The binder covers a mostly helical surface on a PIN domain-containing protein from Piscirickettsiaceae, where hydrophobic patches lie among polar and charged side chains. The binder is a nanobody, and it meets this surface mainly with its three loops, CDR1, CDR2 and CDR3. Every structure and every effect on binding described here is a computational prediction, with nothing measured.

The target sequence: MYLLDTNVIYELRRVKPHGAVVEWIQGVEDHQLFISAVSLGEIQAGIELTRQQDPQMAKEIEAWLNRVAESYNILALDGKVFRQWAKLMHGTSNTLYEDAMIAATEKVHRLTVVTRNVADFKTLEVDWLNPFDGTRSE

The starting nanobody: QVQLQESGGGLVQPGGSLRLSCAASGSISNYNGMGWYRQAPGKQREPVAISYPLAPDKYAEPVKGRFTISRDNAQNKVYLQMNSLKPEDTAVYYCWLLYGLRGRESWGQGTQVTVSS

Predicted structure:
């Protein structure tokens, strides 16, 4: 069971997505794929930036995001996850704020984080898989 | 805050090329927007080239076809390839990053580009 980090979700919309990522996701059934509400929030923040410059493009991206939210299993940040997040954030840089939310979700639901950003998730001691180069945690 | 450090500026003749680099102190993989602004003497800071994760790169009209933005997520770097440089491209160039749920913003200190014969 896999939790997609935001950078992998970005790849799903690219005109020319990375071939290794496409191959990986085609080999996984939809019921095995999870997305955190954190990623929906990060993507929405980017949509608002886009809206300032190109309202029509922002509308197109929102339509796509609505389809993603309807197609995948969405995990909320509930009390269990937020308590786990607070434990992870103790003594940790605020630049890891969102990554620690992903890590907390992985720990509560016992998932594998799918991400290009391996360094941050090594620090957070999660199970991870990088679909861009095929590497994974032990 | 993610820290940004530009390099690659300098003096170049009209028609020349420069490649600006911006090193980020943290991951840029989950960015909302990133790229380059510039400020010429006596003018307002203006966007030059902006990369979006879910939309096409956007270029200021005067630089379209001449400038190309790119990034290296593994090294946390953003680049601006500037070709066919003109005197009106003379400015301080700033790296810019927007990231996170609340739109945290980071700016570099700037690198001078001067196009003169």
């Amino acid at each position: 069971m896999y939790l997609l980090d935001t950078n992998v979700i970005y790849e799903l919309r690219r005109v020319k997505p990375h071939g290794a990522v496409v191959e990986w996701i085609q080999g996984v059934e939809d019921h095995q794929l999870f997305i955190s509400a954190v990623s929906l929030g990060e993507i929405q923040a980017g949509i608002e930036l886009t809206r300032q410059q190109d309202p029509q493009m922002a509308k197109e991206i929102e339509a796509w995001l609505n389809r993603v939210a309807e197609s995948y299993n969405i995990l909320a940040l509930d009390g269990k996850v937020f308590r786990q997040w607070a434990k992870l954030m103790h003594g940790t840089s605020n630049t890891l704020y969102e990554d620690a939310m992903i890590a907390a979700t992985e720990k509560v639901h016992r998932l594998t984080v799918v991400t290009r950003n391996v360094a941050d998730f090594k620090t957070l001691e999660v199970d991870w898989l990088n679909p861009f180069d095929g590497t994974r945690s032990e | 805050q993610v820290q940004l450090q530009e390099s690659g500026g300098g003096l170049v003749q009209p028609g020349g090329s420069l490649r600006l680099s911006c090193a980020a102190s943290g991951s840029i993989s989950n960015y909302n927007g990133m790229g380059w602004y510039r400020q010429a003497p006596g003018k307002q800071r203006e966007p030059v080239a902006i990369s979006y994760p879910l939309a096409p790169d956007k270029y200021a009209e005067p630089v379209k076809g001449r400038f190309t933005i790119s990034r290296d997520n593994a090294q946390n770097k953003v680049y601006l390839q500037m070709n066919s440089l003109k005197p009106e491209d003379t400015a301080v160039y700033y790296c810019w990053l927007l990231y996170g749920l609340r739109g945290r913003e980071s700016w570099g200190q700037g690198t001078q580009v001067t196009v003169s014969s």

Residues are numbered sequentially along each chain, without an antibody numbering scheme. Each trial changes the parent sequence, meaning the best nanobody so far, and is judged against it.

The first trial is S29R/Y31W/L54F. In CDR1, S29 rests against target N7 and the backbone of Y31 hydrogen-bonds to target Y10. In CDR2, L54 sits in a pocket formed by target Y10, R13, I61 and W64. After these changes, the binder is predicted to hold on far more loosely than the parent sequence does. No reliable pose emerges, so contacts cannot tell us which change is responsible.

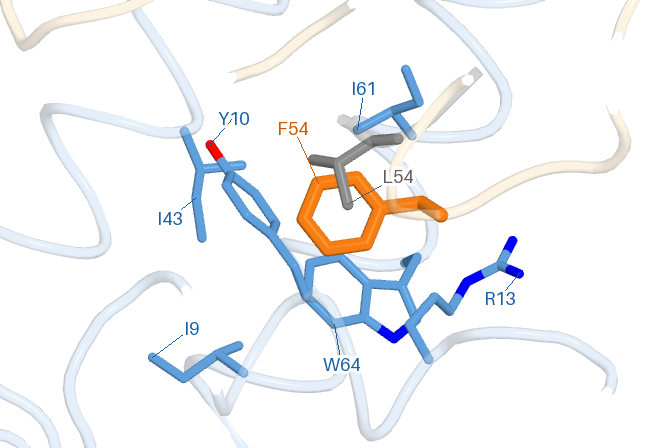
L54F among target Y10, R13, I61 and W64, with the old side chain in gray, the new one in orange and target residues in blue. Throughout, dashed lines are the polar contacts of just the one model drawn; a bond that most other predictions lack is treated as absent in the text.

Next, consider G103N, at a CDR3 glycine with no steady target contact. It is predicted to improve binding and joins the parent sequence. The asparagine hydrogen-bonds to the backbone of target A45 and lies against A45 and L49, while binder R104 gains a bond to the backbone of target N94. These additions probably outweigh some packing lost in the other loops.

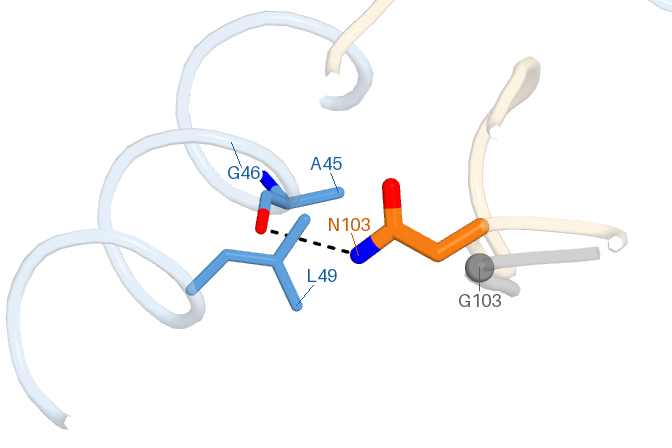
G103N beside target A45, G46 and L49.

Y31F/N32Q/L98V alters the tyrosine whose backbone bonds to target Y10, a CDR1 asparagine touching target G46 and the E42 backbone, and a CDR3 leucine on target L49. Compared with the parent sequence, it is predicted to enhance affinity, and all three changes carry forward. Those contacts survive, Q32 also reaches target A45, and binder N30 and A55 settle against target T6 and M57, respectively. The loops may fit better overall, though no single change can take the credit.

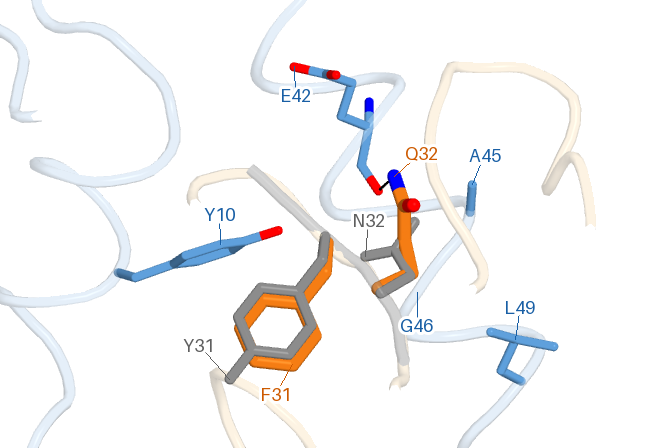
N32Q and Y31F with target Y10, E42, A45 and G46.

P53A replaces a CDR2 proline that leans on target Y10. For this variant, the computed strength of binding stays about the same, and the parent sequence is kept. Alanine still touches Y10, suggesting that the proline ring is dispensable, although binder A55 loses contact with target M57.

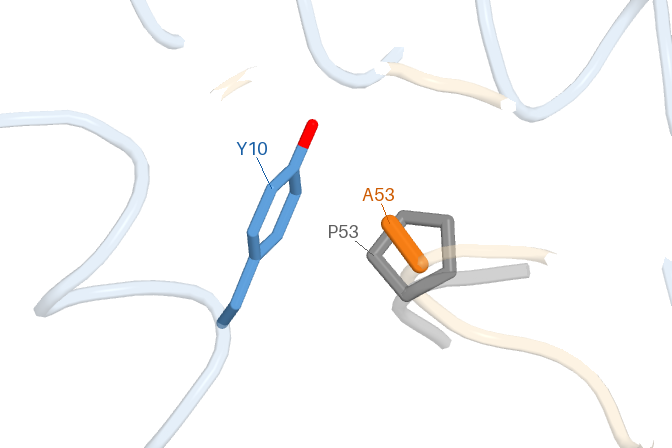
P53A next to target Y10.

L54F now comes alone, at the leucine nestled among target Y10, R13, I61 and W64. The short version of the prediction: likely worse binding. Phenylalanine additionally reaches target I43, but its backbone no longer bonds to R13, and binder P56 leaves target M57. The larger ring seems to fit only by displacing the loop, and leucine stays.

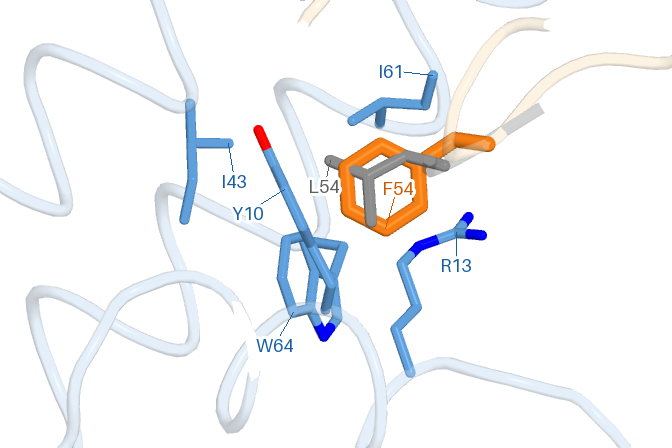
L54F with target Y10, R13, I43, I61 and W64.

S27T/V98W/L101E changes a CDR1 serine bonded to target N117, the valine on target L49, and a CDR3 leucine lying against target G41, E42, E98 and M101. The predicted effect is strongly unfavorable, and the set is dropped. The binder has no dependable placement. A carboxylate between target glutamates is a plausible cause, but so is the bulk of tryptophan.

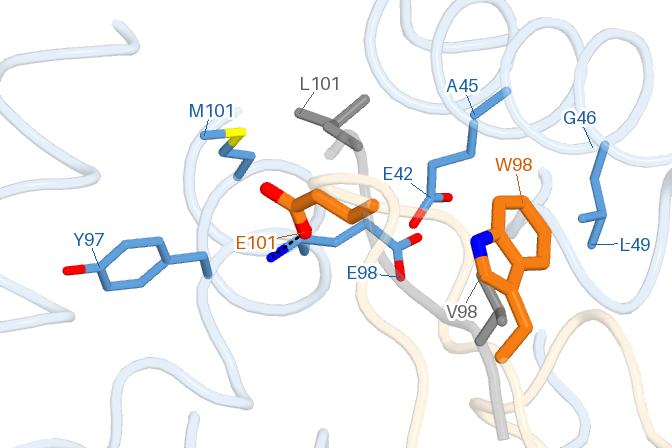
L101E and V98W near target E42, L49, E98 and M101.

In S29L/P53I/L101P, the outgoing residues touch target N7, Y10 and the patch around E98, respectively. After these changes, the modelled grip is far looser than that of the parent sequence. L29 adds contacts with target R116 and N117, and I53 keeps Y10. But P101 loses target M101 and the backbone hydrogen bond to E98, probably because proline has no amide hydrogen to donate. Backbone bonds from binder F31 and L54 also vanish, so the damage may be shared.

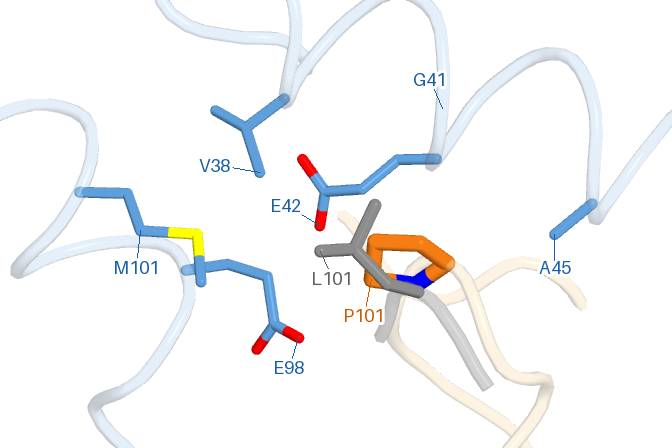
L101P among target G41, E42, E98 and M101.

Consider S29T/L54F/K58N, covering the serine on target N7, the pocket leucine, and a CDR2 lysine bonded to target Q53. It is expected to worsen binding greatly and is set aside. T29 gains a hydrogen bond to N7, but N58 has no steady partner and F54 again gives up the bond to target R13. Losing the lysine's link may compound the cost of phenylalanine.

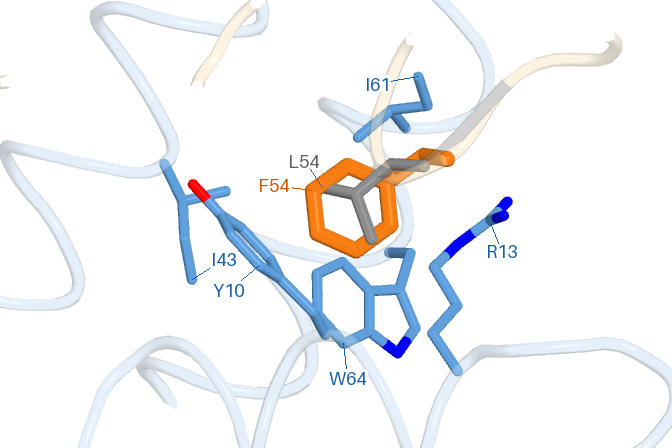
L54F surrounded by target Y10, R13, I43, I61 and W64.

Y52K/G100A/N103D replaces a CDR2 tyrosine grazing target T50 and Q53, a CDR3 glycine skimming target E42, A45 and E98, and the asparagine bonded to target A45. Compared with the parent sequence, it is predicted to reduce affinity sharply. K52 bonds to target Q53 and the L49 backbone, and A100 meets E42, but D103 loses the A45 bond and binder L54 its bond to target R13. Aspartate lacks asparagine's donor group, which may explain part of the decline.

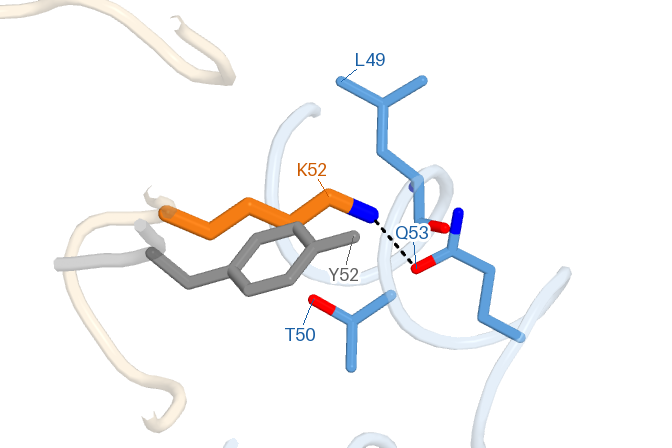
Y52K beside target L49, T50 and Q53.

F31L swaps the CDR1 aromatic whose backbone bonds to target Y10. For this variant, predicted binding strength shrinks, so phenylalanine remains. Leucine only brushes Y10, binder S29 leaves target N7, and binder S27 picks up target T95, L96 and D120. The ring may help hold CDR1 in position.

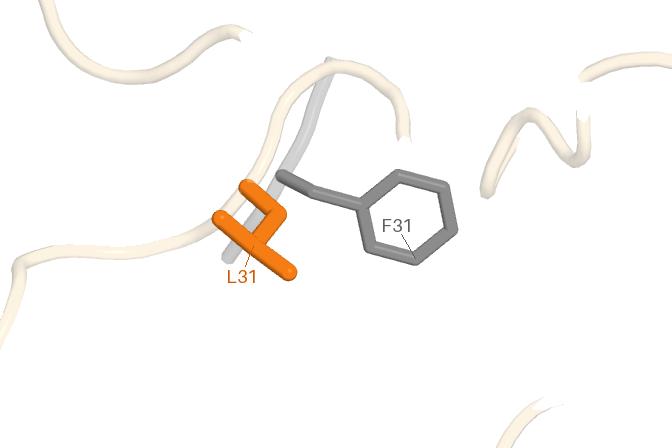
F31L, with no target residue close enough to be drawn.

F31Y/P53Q/L54T changes three residues that contact target Y10, including the pocket leucine. In short, predicted binding is about unchanged, and the parent sequence stands. Y31 only grazes Y10, while Q53 stays against it. T54 loses target W64 but keeps the rest of the pocket and the backbone bond to R13, so a smaller residue appears tolerable there, at least in this company.

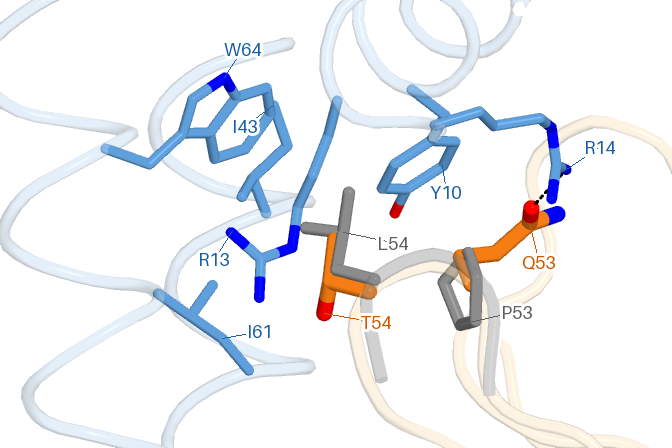
L54T and P53Q with target Y10, R13, I61 and W64.

S29T/L54S/R104G alters the serine on target N7, the pocket leucine, and a CDR3 arginine that forms a salt bridge with target E98. The computed effect is heavily unfavorable, with no trustworthy pose. Underfilling the pocket while removing the salt bridge could be the reason, but the changes cannot be separated.

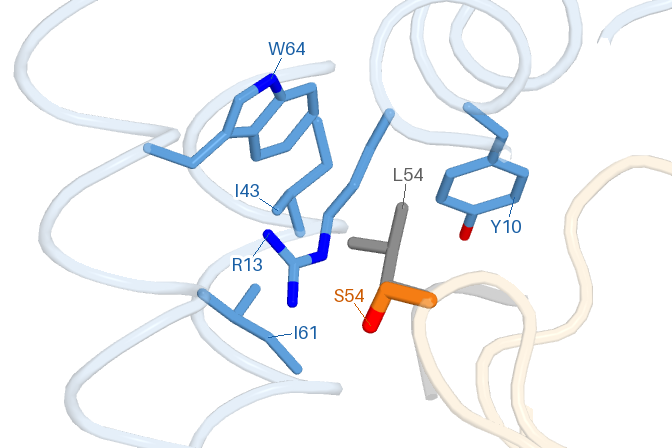
L54S laid onto the parent sequence's pose, among target Y10, R13, I61 and W64.

N103F replaces the asparagine that touches target A45 and bonds to its backbone. After this change, the binder is expected to hold on more loosely than the parent sequence does. The ring spreads over target A45, E48 and L49 but cannot make the hydrogen bond, and CDR2 loses contacts with target R13 and M57. Extra nonpolar contact apparently does not repay those losses.

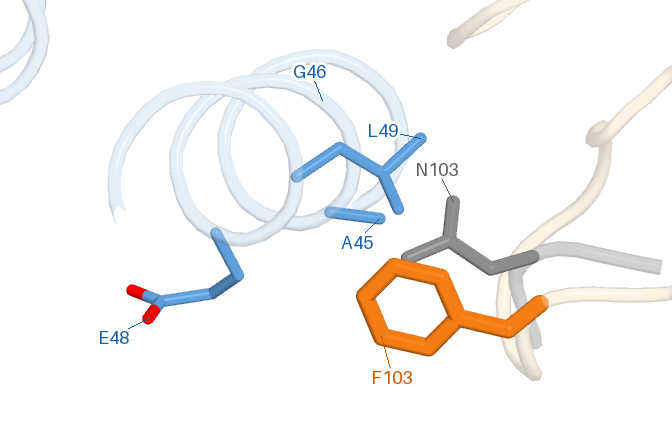
N103F beside target A45, E48 and L49.

Now consider R102G, at a CDR3 arginine with no lasting target contact. It is predicted to improve binding and enters the parent sequence. Glycine makes no steady contact either, and binder N103 loses some packing against target A45, so the contacts do not explain the gain.

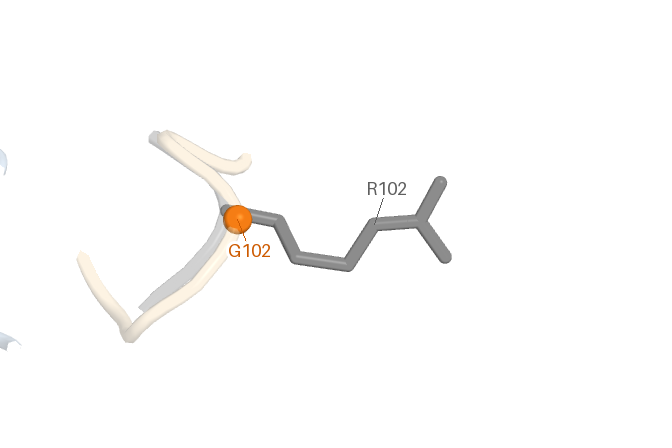
R102G, with no target residue near enough to be drawn.

L54Y returns to the leucine among target Y10, R13, I61 and W64. Compared with the parent sequence, it is predicted to reduce affinity greatly. Tyrosine keeps the R13 bond, reaches target G46 and bonds to the I43 backbone, but loses W64, while binder N30 and F31 lose their backbone bonds to Y10. As with phenylalanine, a large ring here seems to disturb neighboring contacts.

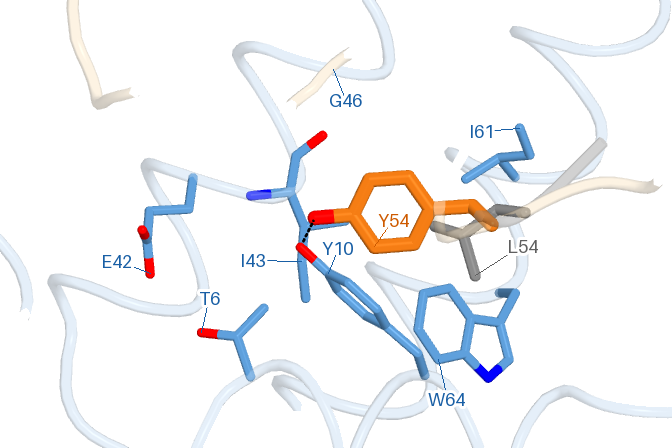
L54Y with target Y10, I43, G46, I61 and W64.

F31V/L54D/N103W changes the phenylalanine linked to target Y10, the pocket leucine, and the asparagine bonded to target A45. For this variant, computed binding strength falls steeply, and no convincing pose remains. Burying aspartate in a largely hydrophobic pocket is probably costly, though the other changes may contribute.

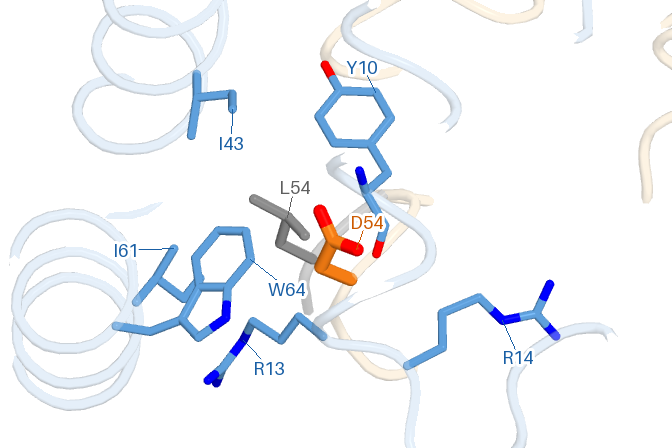
L54D laid onto the parent sequence's pose, among target Y10, R13, I61 and W64.

The best design overall carries Y31F/N32Q/L98V/R102G/G103N. It has a confidently modelled interface and is predicted to bind far better than the starting nanobody.

Its sequence: QVQLQESGGGLVQPGGSLRLSCAASGSISNFQGMGWYRQAPGKQREPVAISYPLAPDKYAEPVKGRFTISRDNAQNKVYLQMNSLKPEDTAVYYCWLVYGLGNRESWGQGTQVTVSS

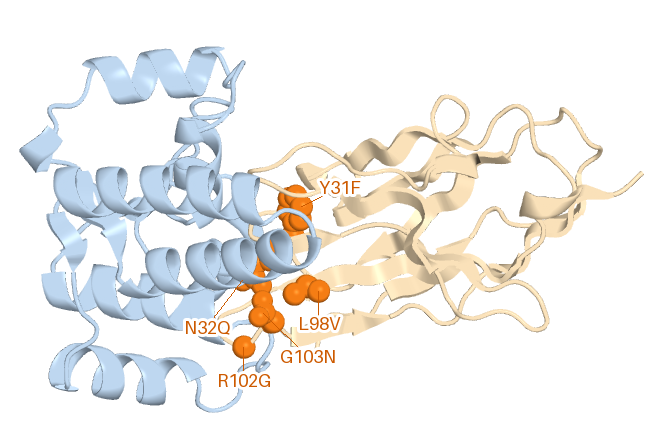
The whole final complex, with the target in pale blue, the binder in pale orange and the side chains that differ from the start as orange spheres.

The predictions favor a binder that engages this target with all three loops. In CDR1, that means polar S27 and N30 bonding to target N117, D5 and N7, an aromatic at position 31, and Q32 reaching the target's E42 backbone. In CDR2, they favor a medium-sized residue such as leucine at position 54, with K58 bonding to target Q53, while position 53 is more forgiving. In CDR3, the favored design covers target L49 with hydrophobic W96 and V98, lays L101 across the patch around target E42 and M101, and pairs R104 with target E98. Glycine is preferred to arginine at 102, and a hydrogen-bonding asparagine to glycine or phenylalanine at 103.

The clearest things to avoid, by these predictions, are aromatic rings at binder positions 54 and 103 and leucine at 31. Acidic residues at 54, 101 or 103, proline at 101 and removal of R104 also look risky, although each appears only alongside other changes.